Biochemist: The target is a bacterial DUF2283 domain-containing protein: MEIKYFKDTDTVLVKFNDNEIVDTRDLNDYMLAEFDKDGNIVSITIEHAKEHTDISNFSYEQIAMP

The starting antibody Fv is: VH: EVQLVQSGAEVKKPGASVKVSCKASGYTSTGRQMHWVRQAPGQGLEWIGGIHQRTRRTIYRRKFQGRVTMTADTSTSTVYMELSSLRSEDTAVYYCARQEFNNQWYWGQGTLVTVSS VL: DVQVTQSPSSLSASVGDRVTITCRSSQSVYSDFLGNGLSWYLHKPGKAPQLLIYEASNRASGVPDRFSGSGSGTDFTLTISSLQPEDFATYYCMQYRYMPYTFGQGTKVEIK

Predicted complex (target, then binder):
């Protein structure tokens, strides 16, 4: 899983895998998702990222089981 | 409302190419995935392919692969479909459609392409 | 490719009749992310296709409530509860879960 921020276009790319993309769908006016031939998600793109996310405060946390 | 306005009817000879335009208008359009569909005389609807205006990614139905090219001009909100090596079987009404993020589709008025010798 | 088959190919009906058209896909068009990728269209010669139903059961904007859609996975139904004069047309289902998108062969609804 890979997350890239493109400062010049203010865009975040979340890439889940390397599968071939065959379908692109807008989720709303600032997000789109891309899918492989089996309908599995490959990537999400978030446009206008500073407006819609706190990209500077990205974190990952594995939550322990109870 | 979103409106899609297509270029006018075309008459072509076999072996030529045709390029059909589809211009979107309206402030409320949020979908950027565009599709092309045709209907030949006496036939059903046939999906040709699609283009996403932002990513420029294109997907074509296999039978059109190599003869169809879809392009987008985001500055004018216009997409194009060019079909080359025309045959009489390509005589059809060609529709563009916009897919909104809620999966509603909005259609252009259609463009008649006639291929005759 | 996902094949989509409509039944019947044609029918004759009178104004006021209840009309049912079925659509069967060769594999499921449901996904957790997208729902049922199945739409229904009304098409008259010389006019653009008119979207009636999307995601199997959602009525498109401006479509009268006499049109309803049902089903999930592979089997879908369009119902017109009381046929009106403007409803005589050809009806198509389309799956849009998998590329390439595919249409059924159409169902012509004719006046009796």
């Amino acid at each position: 899983m890979e997350i890239k921020y493109f400062k010049d276009t203010d865009t975040v790319l979340v890439k889940f895998n390397d599968n071939e993309i065959v379908d692109t769908r807008d989720l709303n006016d600032y997000m789109l998702a891309e899918f492989d031939k089996d309908g599995n998600i490959v990537s999400i793109t978030i446009e206008h990222a500073k407006e819609h996310t706190d990209i500077s405060n990205f974190s990952y946390e594995q939550i322990a089981m109870p | 409302e979103v409106q899609l306005v297509q270029s006018g009817a075309e008459v072509k000879k076999p072996g030529a190419s045709v390029k059909v335009s589809c211009k979107a208008s309206g402030y409320t359009s949020t979908g950027r995935q565009m599709h092309w569909v045709r209907q030949a005389p006496g036939q059903g609807l046939e999906w040709i392919g699609g283009i996403h205006q932002r990513t420029r990614r294109t997907i074509y139905r296999r039978k059109f692969q190599g003869r169809v090219t879809m392009t987008a001009d985001t500055s004018t909100s216009t997409v194009y479909m060019e079909l080359s090596s025309l045959r009489s079987e390509d005589t059809a009404v060609y529709y563009c459609a916009r897919q909104e993020f809620n999966n509603q589709w909005y259609w252009g008025q259609g463009t008649l392409v006639t291929v005759s010798s | 490719d996902v094949q989509v088959t409509q039944s019947p190919s044609s029918l004759s009906a009178s104004v006021g009749d209840r009309v049912t058209i079925t659509c069967r896909s060769s594999q499921s068009v449901y996904s957790d992310f997208l729902g049922n990728g199945l739409s229904w269209y009304l098409h008259k010669p010389g006019k653009a296709p008119q979207l009636l139903i999307y995601e199997a059961s959602n009525r498109a904007s401006g479509v009268p409530d006499r049109f309803s859609g049902s089903g999930s996975g592979t089997d879908f139904t369009l119902t017109i509860s009381s046929l009106q004069p403007e409803d005589f047309a050809t009806y198509y289902c389309m799956q849009y879960r998998y590329m390439p998108y595919t249409f059924g062969q159409g169902t012509k609804v004719e006046i009796k």

Structural biologist: All structures and binding outcomes here are computer predictions, not measurements.

Biochemist: Numbering each chain sequentially, what does VH G31K/H52D/T55H do?

Structural biologist: It gives a poorer predicted binder than the start. VH H52 lies against target T24 and hydrogen-bonds to target D26, while VH G31 and T55 only graze the surface. The variant cannot be placed reliably, but an aspartate facing target D26 would plausibly be repelled.

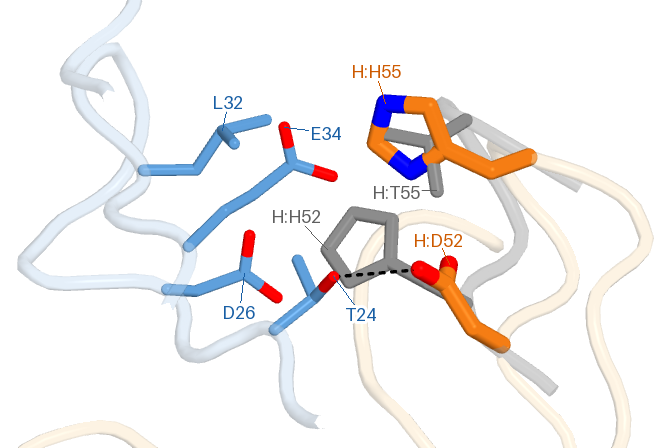
VH H52D/T55H near target T24, D26, L32 and E34, with old side chains gray, new ones orange and target residues blue. Dashes in these pictures mark polar contacts in a single prediction; the text counts only contacts that most of the models share.

Biochemist: What about VH R32Y with VL L34K?

Structural biologist: That is also a poorer predicted binder. VH R32 forms salt bridges with target D26 and E47, and VL L34 rests against target R25 and F35. No dependable arrangement emerges afterward. Tyrosine cannot keep the salt bridges, and lysine brings positive charge toward target R25, so either could be responsible.

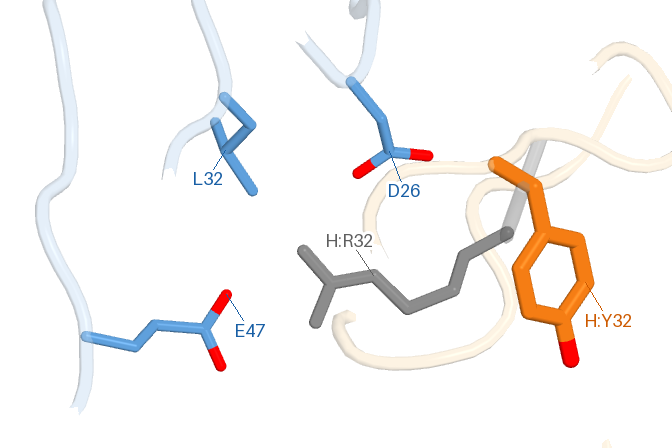
VH R32Y, overlaid on the earlier design's pose, with target D26, L32 and E47.

Biochemist: And VH R57I with VL Y98V?

Structural biologist: Again the predicted binder is poorer. VH R57 touches target I21 and pairs with target E34, while VL Y98 leans on target D38. The new contacts are uncertain, though isoleucine has no charge to offer that glutamate.

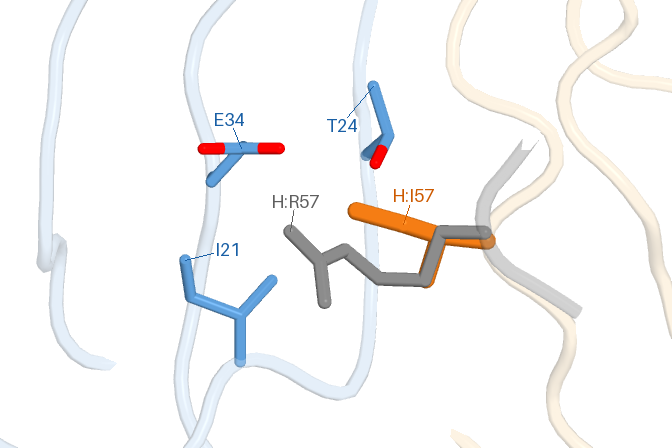
VH R57I beside target I21, T24 and E34.

Biochemist: How does VH T55N with VL R97E fare?

Structural biologist: Predicted binding is about the same, so the start remains the working design. Both original residues make only glancing contact. VH N55 gains a hydrogen bond to target E34, and VL E97 a backbone hydrogen bond to target R25. However, VH T30 and R32 lose their packing against target D29 and D26, which may cancel the gains.

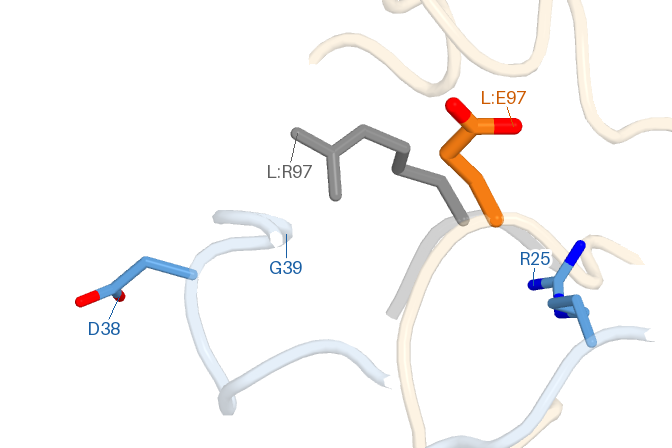
VL R97E with target R25, D38 and G39.

Biochemist: What happens with VL Y98G/Y101T?

Structural biologist: It is a comparable predicted binder and is not carried forward. VL Y98's packing against target D38 goes, as does VL Y101's hydrogen bond to target R25. Meanwhile, VH R32 moves a salt bridge from target D26 to D29, and VH R54 picks up target D26. Neither tyrosine appears essential here.

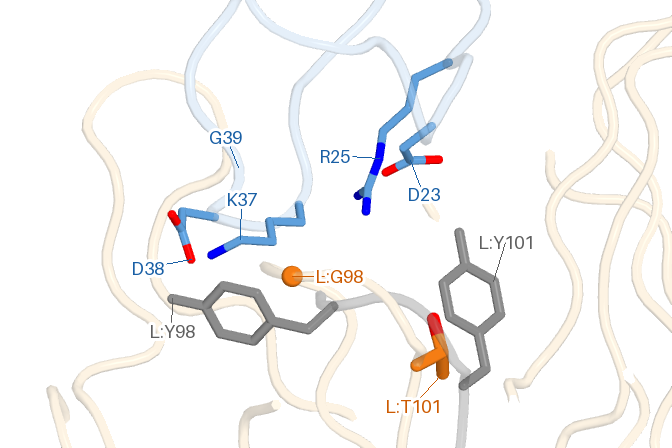
VL Y98G/Y101T among target D23, R25, K37 and D38.

Biochemist: And VH G31E/R57G/I59Y?

Structural biologist: This makes a poorer predicted binder, with no trustworthy placement on the target. Glycine removes VH R57's salt bridge to target E34, tyrosine adds bulk where VH I59 meets target V22, and glutamate arrives near target D26. Each is a plausible cost.

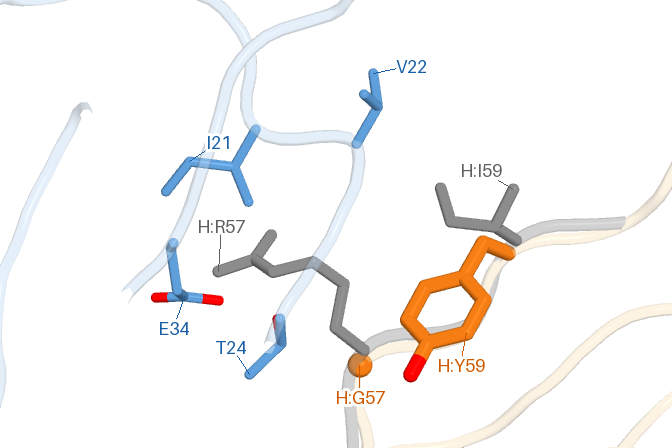
VH R57G/I59Y, overlaid on the earlier design's pose, with target I21, V22, T24 and E34.

Biochemist: What of VH F101W with VL R97L?

Structural biologist: This variant is a better predicted binder and becomes the working design. In CDR-H3, VH W101 covers target D26, L27 and N28, as phenylalanine does. VL L97 stays marginal, while nearby VL M99 gains contact with target V22. The larger ring or a resettled CDR-L3 might help, but the substitutions cannot be separated.

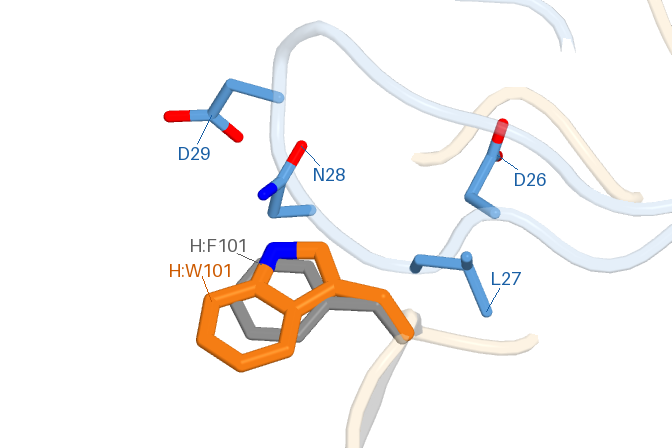
VH F101W alongside target D26, L27, N28 and D29.

Biochemist: On that background, what does VH T55Q/R57M do?

Structural biologist: It yields a far poorer predicted binder. In the working design, VH T55 touches target L32, and VH R57 still engages target I21 and E34. The variant's position is unresolved. Methionine keeps much of arginine's length without its charge, which points toward the salt bridge, although the glutamine may contribute.

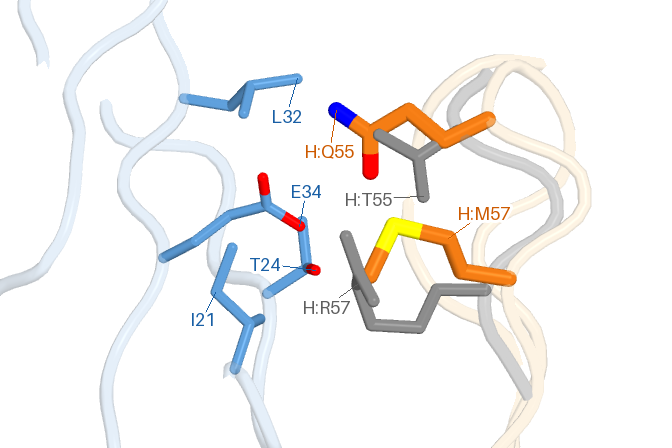
VH T55Q/R57M, overlaid on the earlier design's pose, with target I21, T24, L32 and E34.

Biochemist: How about VH G31R with VL G37Q?

Structural biologist: The result is a better predicted binder, and both substitutions enter the working design. Neither glycine has a lasting target contact. VH R31 now hydrogen-bonds to the backbone of target D29 and forms a salt bridge with target E47, while VL Q37 hydrogen-bonds to target R25. Both reach polar partners that glycine cannot, so either may supply the gain.

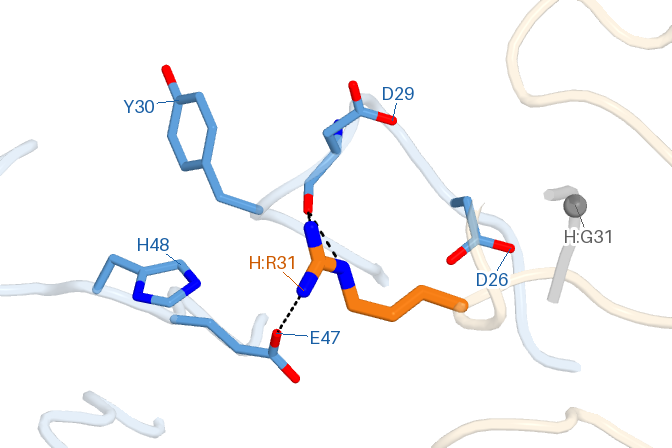
VH G31R near target D26, D29 and E47, with the earlier binder overlaid on the new pose.

Biochemist: What comes of VH S29H with VL Y96W?

Structural biologist: A poorer predicted binder. VH H29 merely brushes target D29, where serine makes no regular contact. VL W96 keeps the backbone hydrogen bond to target R25 and adds packing there. A hydrogen bond from VH Q33 to target D23 disappears, but the contacts do not clearly explain the decline.

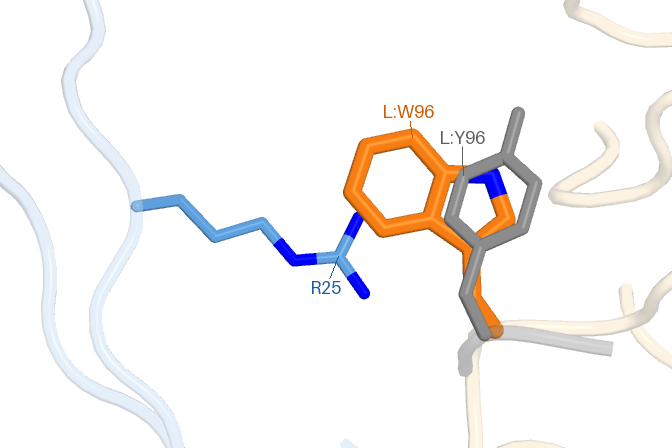
VL Y96W next to target R25.

Biochemist: And VH T55G with VL F33A?

Structural biologist: It too is a poorer predicted binder than the working design. VL F33 sits against hydrophobic target F35 and I41, whereas alanine scarcely reaches target F35. VH position 55 stays peripheral either way, so lost hydrophobic contact seems the likelier cause, though glycine could also loosen CDR-H2.

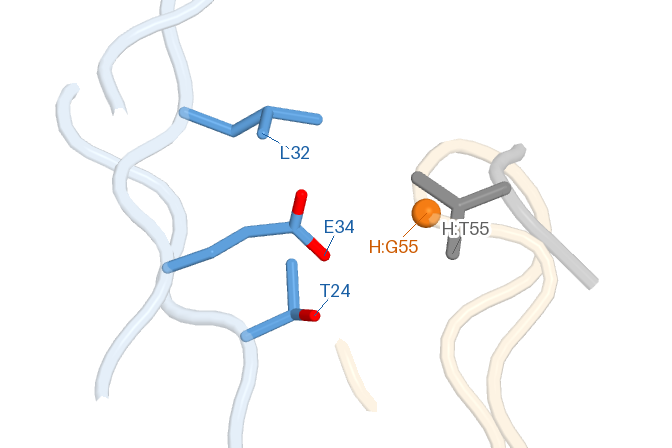
VH T55G near target T24, L32 and E34.

Biochemist: What does VL Y98H/M99K give?

Structural biologist: The predicted binder is poorer. VL K99 gains a salt bridge to target D23 and a hydrogen bond to the backbone of target V22, but gives up methionine's packing against that valine. VL H98 loses tyrosine's contact with target D38, and VH Q33 and VL Y101 lose interactions with target D23. The new charge pair apparently fails to repay these losses.

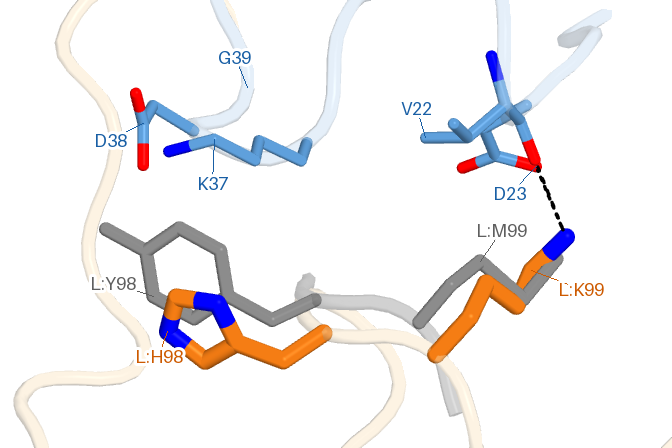
VL Y98H/M99K with target V22, D23, K37 and D38.

Biochemist: How does VL F33L/Q37A/Y98Q compare?

Structural biologist: It comes out as a poorer predicted binder. VL L33 keeps target F35 but trades target I41 for R25 and L27. VL A37 cannot hydrogen-bond to target R25, and VL Q98 leaves target D38. VH R31 also loses its polar links to target D29 and E47, so the cost may be spread across both chains.

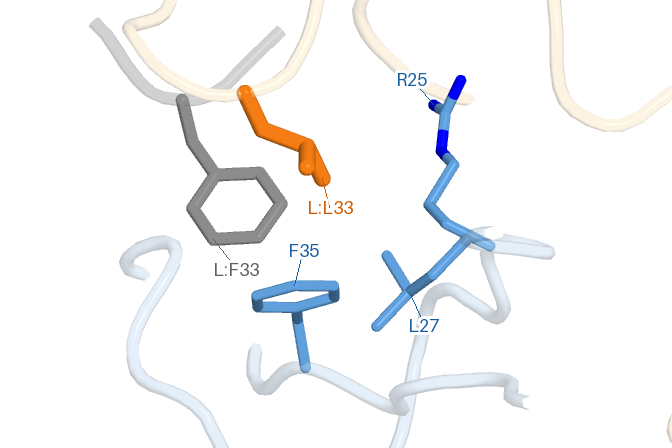
VL F33L near target R25, L27 and F35, with the earlier binder overlaid on the new pose.

Biochemist: What about VH N103D with VL F33W?

Structural biologist: Predicted binding is essentially unchanged, and the working design stays. VL W33 keeps target F35 and I41 and extends to target I44, so this patch seems to tolerate a larger ring. VH position 103 only skims target R25, and aspartate forms no salt bridge there.

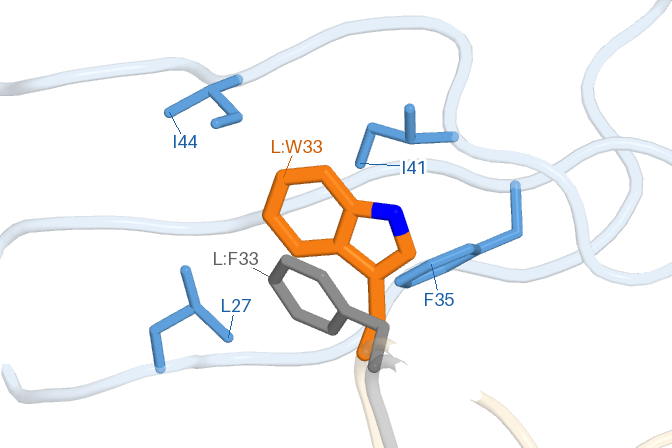
VL F33W with target L27, F35, I41 and I44.

Biochemist: And VL F33Y/Y96D?

Structural biologist: That pair makes a poorer predicted binder. VL Y33 still meets target F35 and I41, and VL D96 keeps the backbone hydrogen bond to target R25, although VL M99 slips off target V22. The contacts explain little. A hydroxyl in a hydrophobic patch, or the missing ring at VL position 96, could be costly.

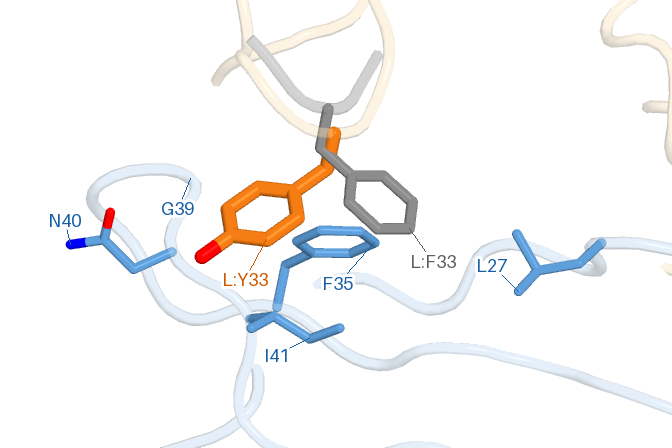
VL F33Y beside target L27, F35, G39, N40 and I41.

Biochemist: What happens with VH R31G/W101P and VL Y98H?

Structural biologist: This is a better predicted binder, and it becomes the working design. VH P101 contacts target D26, L27 and N28 just as tryptophan does, perhaps while stiffening CDR-H3. VL H98 keeps tyrosine's contact with target D38 and adds a hydrogen bond to it. VH G31 gives up arginine's links to target D29 and E47, but VH T30 now meets target D29, and VH Q33 and R54 engage target D26. No substitution can take the credit alone.

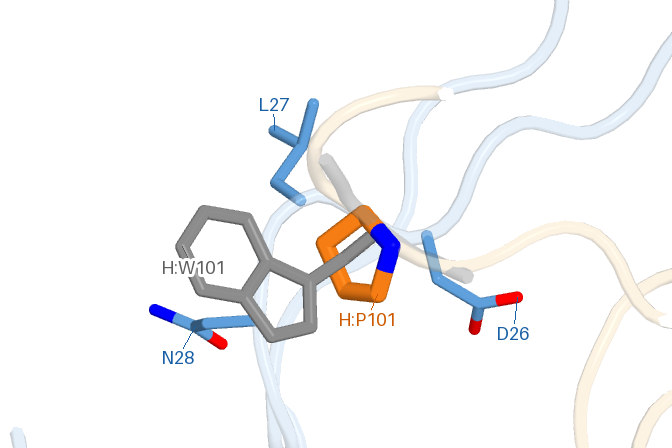
VH W101P alongside target D26, L27 and N28.

Biochemist: Which design is best overall?

Structural biologist: That one, a far better predicted binder than the start, with moderate confidence in its modelled interface. It carries VH F101P and VL G37Q/R97L/Y98H: VH: EVQLVQSGAEVKKPGASVKVSCKASGYTSTGRQMHWVRQAPGQGLEWIGGIHQRTRRTIYRRKFQGRVTMTADTSTSTVYMELSSLRSEDTAVYYCARQEPNNQWYWGQGTLVTVSS VL: DVQVTQSPSSLSASVGDRVTITCRSSQSVYSDFLGNQLSWYLHKPGKAPQLLIYEASNRASGVPDRFSGSGSGTDFTLTISSLQPEDFATYYCMQYLHMPYTFGQGTKVEIK

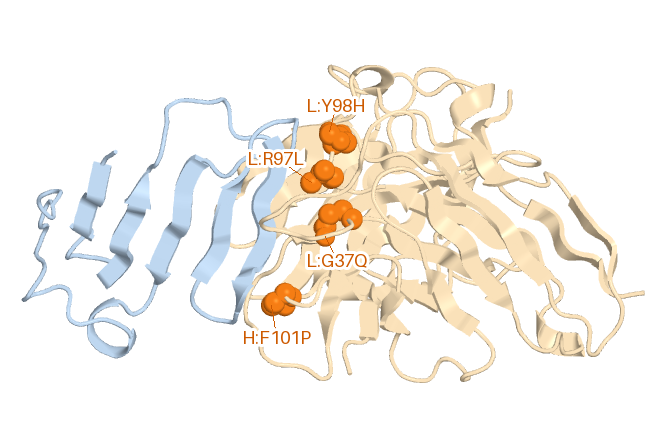
The whole final complex, with the target pale blue, the binder pale orange and side chains that differ from the start as orange spheres.

Biochemist: So what does this target want from a binder?

Structural biologist: The predictions favor positive charges and hydrogen-bond donors in VH, facing the target's acidic residues. That means arginines at VH 32, 54 and 57 for target D29, D26, E47 and E34, and VH H52 for target D26. VH position 101 suits a nonpolar ring against target D26 through N28, and compact proline is enough. VH position 31 does not need arginine.

In VL, they favor phenylalanine or tryptophan at position 33 against target F35 and I41, with VL L34 alongside. VL M99 joins VH I59 in giving target V22 hydrophobic cover. Polar partners complete the site: VL Q37 for target R25 and, depending on its neighbors, VL H98 for target D38.

They disfavor variants that replace VH R32 or R57, put acids near target D26, shrink VL F33, replace VL Y96, or put lysine at VL 34 or 99. Because the substitutions come in groups, each of these preferences is an inference.